The target is a cytosolic fatty-acid binding protein domain from Medioppia subpectinata: MTDFTGTYKVVSADNFDAFLKELGANDDMVAKLDPSTGQLTIKKNGPVYTLIQTSAMFDREVQFELGKEYEDKHLDGSPVKGLVIADGNKLIQTACIDGKELEVVRELNGDELIVTASFNGAVANGVYQRV

The starting binder was a nanobody, numbered here sequentially along its chain: QVQLVESGGGLVQAGDSLRLSCAASGLTSSIYVMGWFRQAPGREREFVASIVDNTITYYGTDSVKGRFAISRDNAKNTMYLQMNSLKPEDTAVYYCAADKGVYSEDDAGYWGQGTQVTVSS

Predicted complex (target, then binder):
């Protein structure tokens, strides 16, 4: 099993503004995001993963077990069901939001975590470096 | 149907800390988001921070995030704003808001009456 645990700092980020707009972020929220300040921490305690996302003005924490549906939140605070599976060196997160599929693939290659996020035709890409 | 009551405001000196509280009562089971706004004299009301349960937090500016921390006790239906390293420009009436959205005055369905925070130099 690939060990995804660690703290990763963003090295590059592309098209997250379009991705966030499709998820329902308004222009004010998108304008305040700074992908150069992004950080992702993945922790594991037994079967439970904790995923912590931080940026200049946004923090998110979620817990899940692989293969088990969990409760997450839409940007407007309404509940969303999520699922995370592992496939080799990839951690694949999916959710259904308003009948459309959100997918975030986190691929670990050495100390680089390559993130591809897609929703409703928008695809964002990020590269994070383990620190 | 939902009532919001702020407390914890006061007069403090620059560099001090304050903790604001917002207690929610009434039909609170459908309230997913709570937040803080503030309004200084002669200025528009501005977004300070909001929280979704205890999983997502938003802050209005980088400076606020570095100094303020929003939190929520869902069992008590109470939200808190810990304000550290206070500056005179933080002087304002602080309003609790709830219902929809996380970052816009137009998103809130419920408002408290406000609590005054005054930071002297």
């Amino acid at each position: 099993m690939t060990d995804f645990t660690g703290t990763y700092k963003v090295v590059s980020a592309d098209n997250f503004d379009a991705f966030l707009k499709e998820l329902g972020a308004n222009d004010d929220m998108v304008a305040k995001l700074d992908p150069s300040t992004g950080q992702l921490t993945i922790k594991k305690n037994g079967p439970v993963y904790t995923l912590i996302q931080t940026s200049a003005m946004f923090d998110r924490e979620v817990q899940f077990e692989l293969g088990k549906e969990y409760e997450d939140k839409h940007l407007d605070g309404s509940p969303v069901k999520g699922l995370v599976i592992a496939d080799g060196n990839k951690l694949i997160q999916t959710a259904c939001i308003d009948g459309k599929e959100l997918e975030v693939v986190r691929e670990l290659n050495g100390d680089e975590l390559i993130v591809t996020a897609s929703f409703n035709g928008a695809v964002a890409n990020g590269v994070y470096q383990r620190v | 149907q939902v009532q919001l009551v702020e407390s914890g405001g006061g007069l403090v000196q620059a560099g001090d800390s304050l903790r604001l509280s917002c207690a929610a009562s009434g039909l609170t089971s459908s309230i997913y988001v709570m937040g803080w706004f503030r309004q200084a004299p002669g200025r528009e009301r501005e977004f300070v921070a909001s929280i979704v349960d205890n999983t997502i937090t938003y802050y209005g500016t980088d400076s606020v995030k570095g100094r303020f921390a929003i939190s929520r006790d869902n069992a008590k239906n109470t939200m808190y704003l810990q304000m550290n390293s206070l500056k005179p420009e933080d002087t304002a009436v602080y309003y609790c808001a709830a219902d929809k959205g996380v970052y816009s005055e137009d998103d809130a369905g419920y408002w408290g009456q406000g609590t005054q925070v005054t930071v002297s130099s």

The site centered on target residues 55–61 and 73–79. The binder's CDR2 made backbone hydrogen bonds with target Met57, Asp59 and Glu61, and set side chains against target Phe58 and Lys73. CDR1 covered target Gly77 through Pro79, CDR3 reached target Met29, and framework Lys65 formed a salt bridge with target Asp59. Below, residues are the binder's unless labeled as the target's. All structures were modelled, so every effect on binding is a prediction rather than a measurement.

## Step 1: Y103S

Y103S was predicted to impair binding. Tyr103 had rested on target Met29, whereas the much shorter serine found no lasting contact.

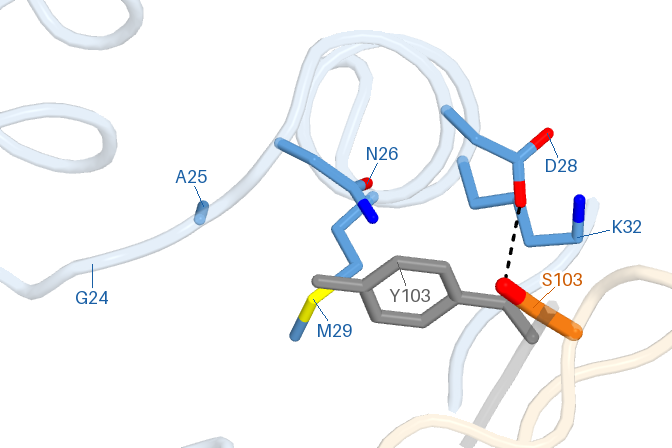
Y103S near target Met29, with the old side chain gray, the new one orange and target residues blue. Only one of the repeated predictions is pictured each time, with dashes for its possible hydrogen bonds; the description keeps to bonds found in a majority of the models.

## Step 2: Y32L

Y32L left predicted affinity essentially unchanged and was not kept. Leucine held target Gly77 and Ser78 but lost Pro79, suggesting that contact was dispensable here.

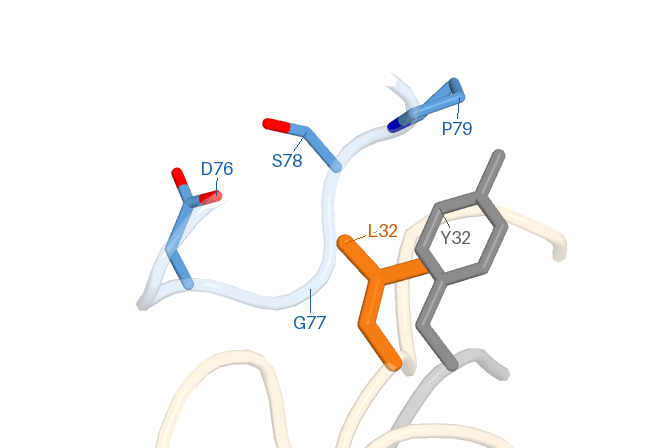
Y32L beside target Gly77, Ser78 and Pro79.

## Step 3: D53F and T57Q

Together, D53F and T57Q were computed to be strongly unfavorable, leaving no reliable pose. Asp53 had formed a salt bridge with target Lys73, which phenylalanine cannot do. That seemed the likelier cause, since Thr57 had bonded to target Asp59 through its backbone.

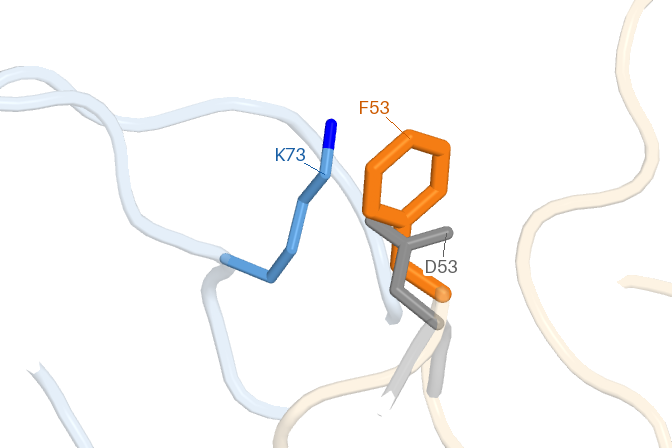
D53F beside target Lys73.

## Step 4: T57I and G101H

With T57I and G101H the modelled interface improved, and both entered the working design. Ile57 retained the backbone bond to target Asp59, and His101, like glycine, only grazed target Asp76. The gains lay elsewhere: Thr55 met target Lys73, Tyr59 packed against target Met57, and Tyr58 hydrogen-bonded to the backbone of target Leu75. CDR2 may have settled more closely, though neither mutation could be credited alone.

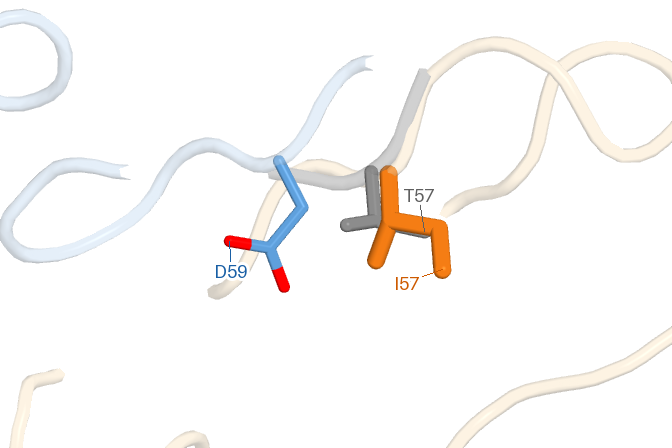
T57I beside target Asp59.

## Step 5: Y58S

Predicted affinity was far lower with Y58S, and the binder could not be placed with confidence. Tyr58 had both packed against target Phe58 and bonded to the backbone of target Leu75; serine was presumably too short for either.

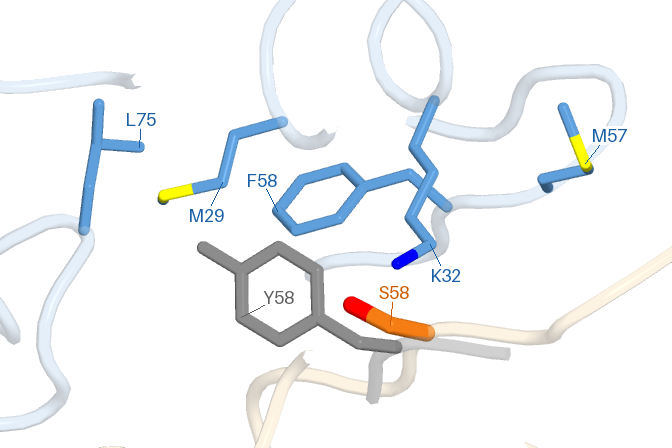
Y58S among target Met29, Phe58 and Leu75.

## Step 6: Y32H and I56A

Y32H with I56A came out behind in the prediction. His32 lost target Pro79, while Ala56 still touched target Phe58 and Arg60. CDR3 gained contacts with target Leu75 and Asp76, but Val52, Thr55 and Tyr58 each gave up an interaction, suggesting that CDR2 had loosened.

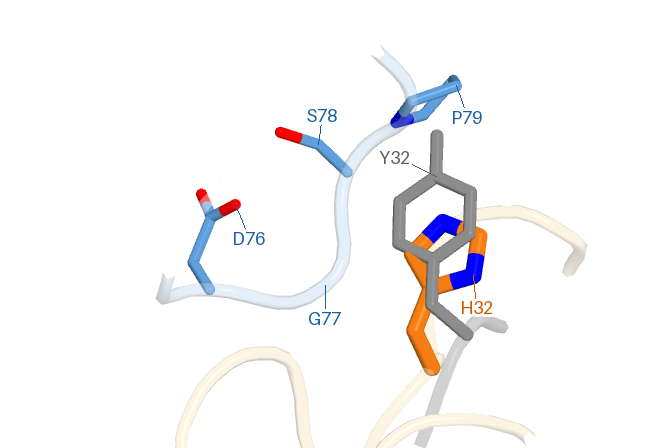
Y32H beside target Gly77, Ser78 and Pro79.

## Step 7: D53W and Y59M

The modelled interface deteriorated sharply with D53W and Y59M, and no dependable pose emerged. The pair removed both the charge facing target Lys73 and the ring lying against target Met57. Either loss could have contributed.

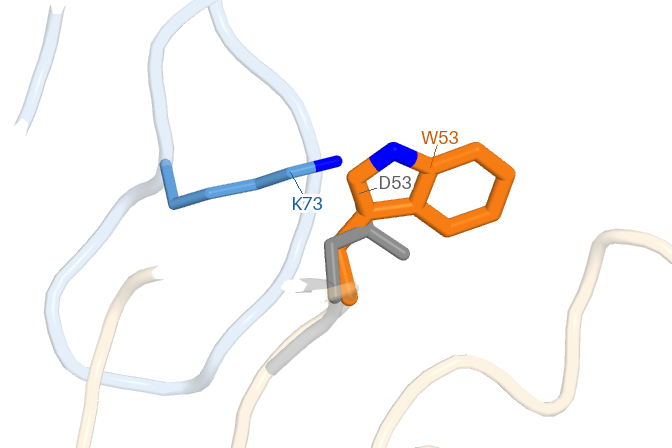
D53W beside target Lys73, with the variant laid onto the earlier design's pose.

## Step 8: D53L and I56L

D53L plus I56L was predicted to impair binding severely, again leaving the pose uncertain. Ile56 had lain against target Phe58 and Arg60, where leucine might fit differently. Still, every replacement of Asp53 had ended this way, implicating its salt bridge without isolating it.

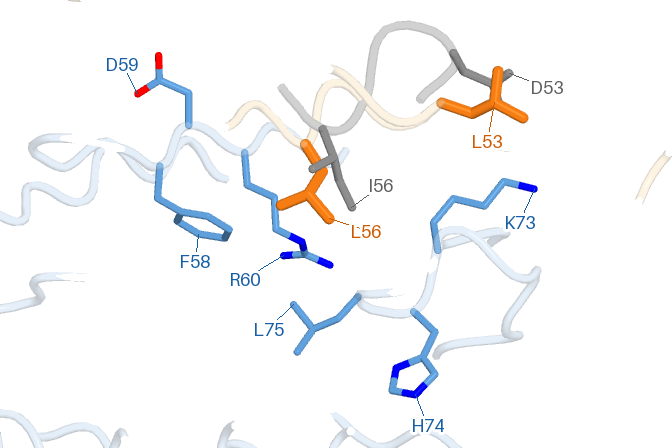
I56L and D53L near target Phe58, Arg60 and Lys73.

## Step 9: T55L

T55L was computed to be unfavorable. The backbone bond to target Glu61 survived, but packing against target Lys73 did not. Leucine branches farther from the backbone than threonine, which may have misplaced its bulk.

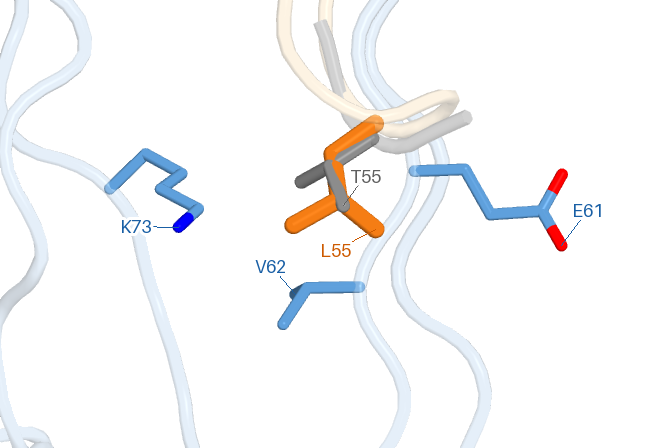
T55L near target Glu61, Val62 and Lys73.

## Step 10: Y32V and V52Q

Y32V and V52Q came out far behind in the prediction, without a trustworthy pose. Tyr32 had covered target Gly77 through Pro79, and Val52 had touched target Lys73 and Gly77. Shrinking one while making the other longer and polar plausibly disrupted this shared patch.

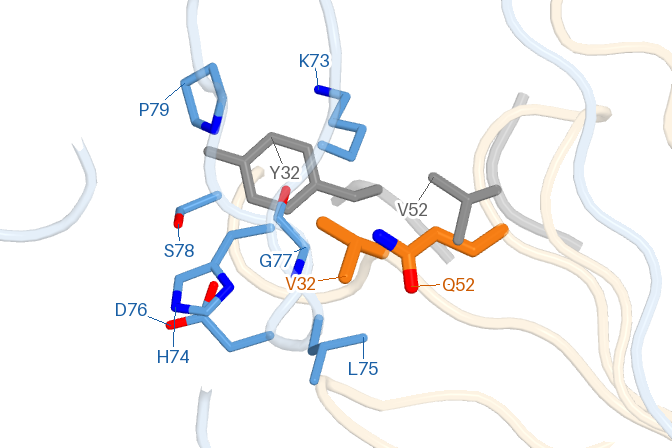
V52Q and Y32V along target Lys73 through Pro79.

## Step 11: I57Y and K100R

Predicted affinity was lower with I57Y and K100R. Tyr57 kept the backbone bond to target Asp59 and added packing there, while Arg100, like lysine, only brushed target Asp76. Thr55, however, lost target Lys73, which may have outweighed the gain.

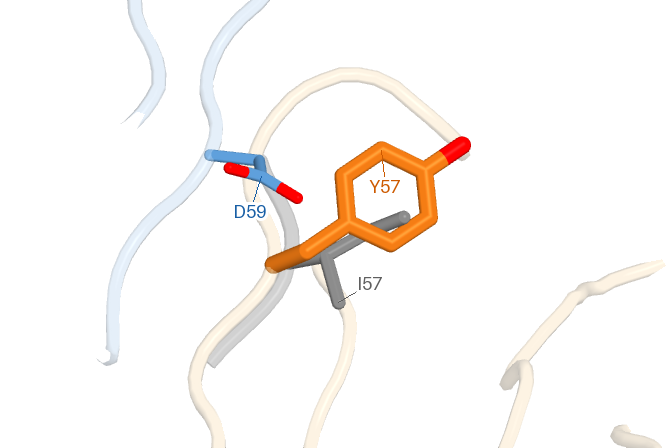
I57Y beside target Asp59.

## Step 12: Y32F

With Y32F, the modelled interface deteriorated. The ring still covered target Gly77 through Pro79, so local contacts did not explain the result. Farther away, Tyr103 gained a hydrogen bond to the backbone of target Leu75, but Thr55 lost target Lys73, and Val102 lost its packing and backbone bond with target Asp76.

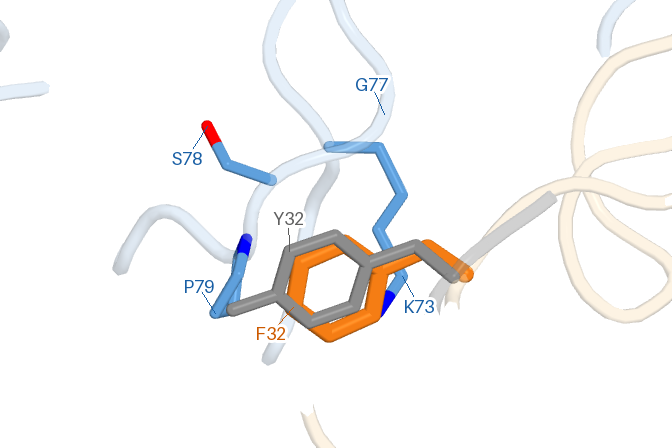
Y32F near target Lys73, Gly77, Ser78 and Pro79.

## Step 13: T55I

T55I was predicted to improve binding and joined the working design. Ile55 kept both the backbone bond to target Glu61 and the packing against target Lys73. Unlike leucine, isoleucine shares threonine's beta branching, so it probably preserved the geometry while offering more nonpolar surface to the lysine's aliphatic stem.

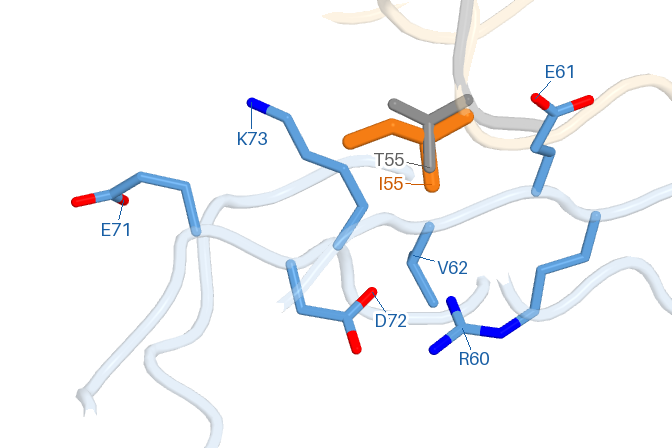
T55I near target Glu61 and Lys73.

## Step 14: I56K and Y58M

The combination of I56K and Y58M was computed to be highly unfavorable. Lys56 hydrogen-bonded to the backbone of target Lys73 but brought its positive charge close to target Arg60. Met58 touched target Lys32, Leu33 and Phe58, giving up target Met29 and the bond to target Leu75. Lys65 also lost its bond to the backbone of target Phe58. Repulsion and lost hydrogen bonds may both have mattered.

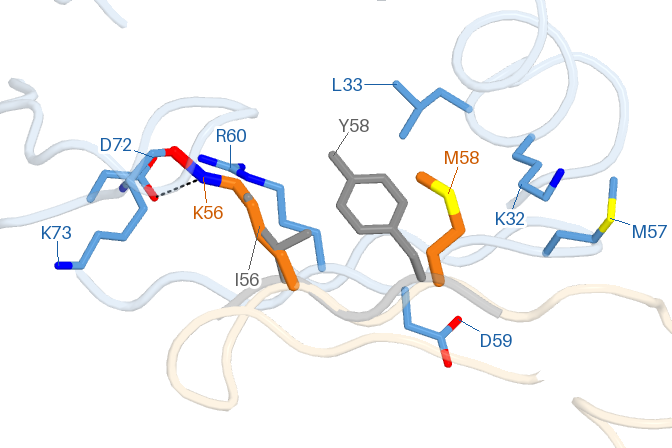
I56K and Y58M among target Lys32, Leu33, Arg60 and Lys73.

## Step 15: I56V and Y58I

In the prediction, I56V with Y58I came out behind. The smaller Val56 held target Phe58 but no longer reached target Lys73. Ile58 packed against target Met29, Lys32 and Phe58, yet had no hydroxyl for target Leu75, and Lys65 again lost its bond to target Phe58. Nonpolar packing apparently could not make up the difference.

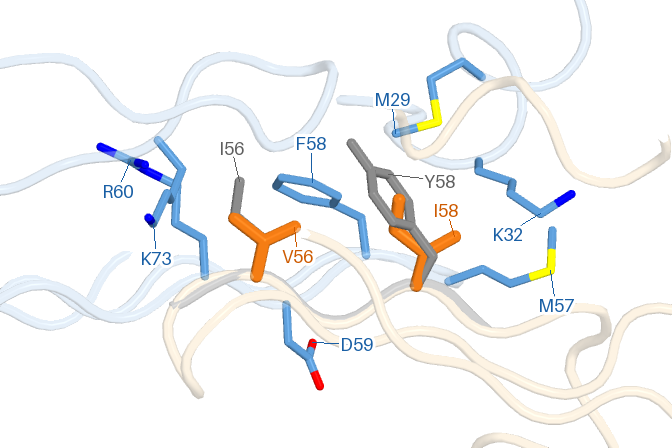
Y58I and I56V among target Met29, Lys32, Phe58 and Lys73.

## Step 16: Y32T and I55L

Y32T and I55L gave much lower predicted affinity. Thr32 bonded to the backbone of target Asp76 but lost target Ser78 and Pro79. Leu55 again missed target Lys73, consistent with a preference for beta branching. Despite new contacts from Ile56 and Tyr103, some existing packing at Val52, Ile56 and Tyr58 disappeared.

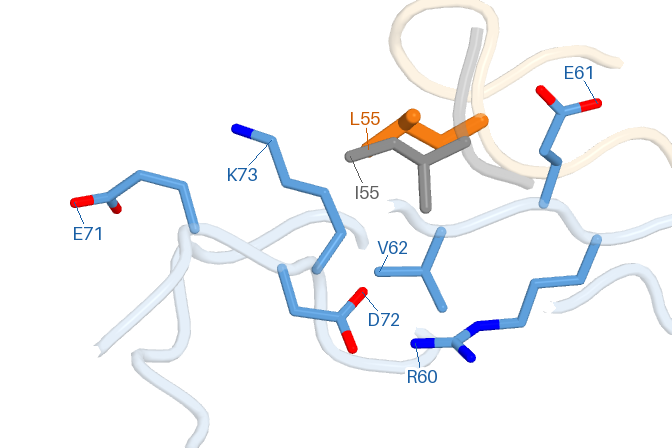
I55L near target Glu61 and Lys73.

## The final design

The best design came from step 13, carried T55I, T57I and G101H, and came out far ahead of the start in the prediction, with a confidently modelled interface: QVQLVESGGGLVQAGDSLRLSCAASGLTSSIYVMGWFRQAPGREREFVASIVDNIIIYYGTDSVKGRFAISRDNAKNTMYLQMNSLKPEDTAVYYCAADKHVYSEDDAGYWGQGTQVTVSS

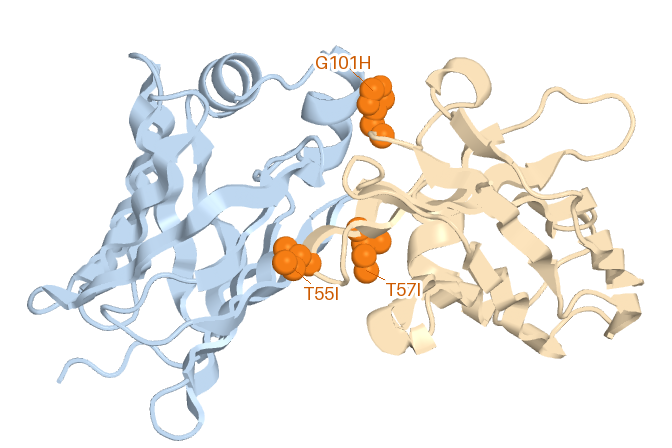
The final complex, with the target pale blue, the binder pale orange and the side chains changed from the start as orange spheres.

## What the target wants

The predictions favored an interface carried by CDR2, with positions 55, 57 and 59 bonded backbone to backbone with target Glu61, Asp59 and Met57. Position 55 did best with a nonpolar, beta-branched side chain against target Lys73. Isoleucine also suited position 56, between target Phe58 and Lys73, and position 57, although its benefit there was never separated from G101H. Tyr58 supplied a ring for target Met29 and Phe58 and a hydroxyl for the backbone of target Leu75.

Around this core, the models favored keeping acidic Asp53 and compact Val52 beside target Lys73, though both were changed only in paired mutations. Lys65, never varied, partnered target Asp59. At position 32, nothing tried beat tyrosine, and only leucine matched it.

The predictions argued against leucine at 55, serine at 58 or 103 and, less directly, hydrophobic replacements for Asp53 or a positive charge near target Arg60. New contacts elsewhere did not compensate when CDR2 lost its hold on target Lys73 or Leu75.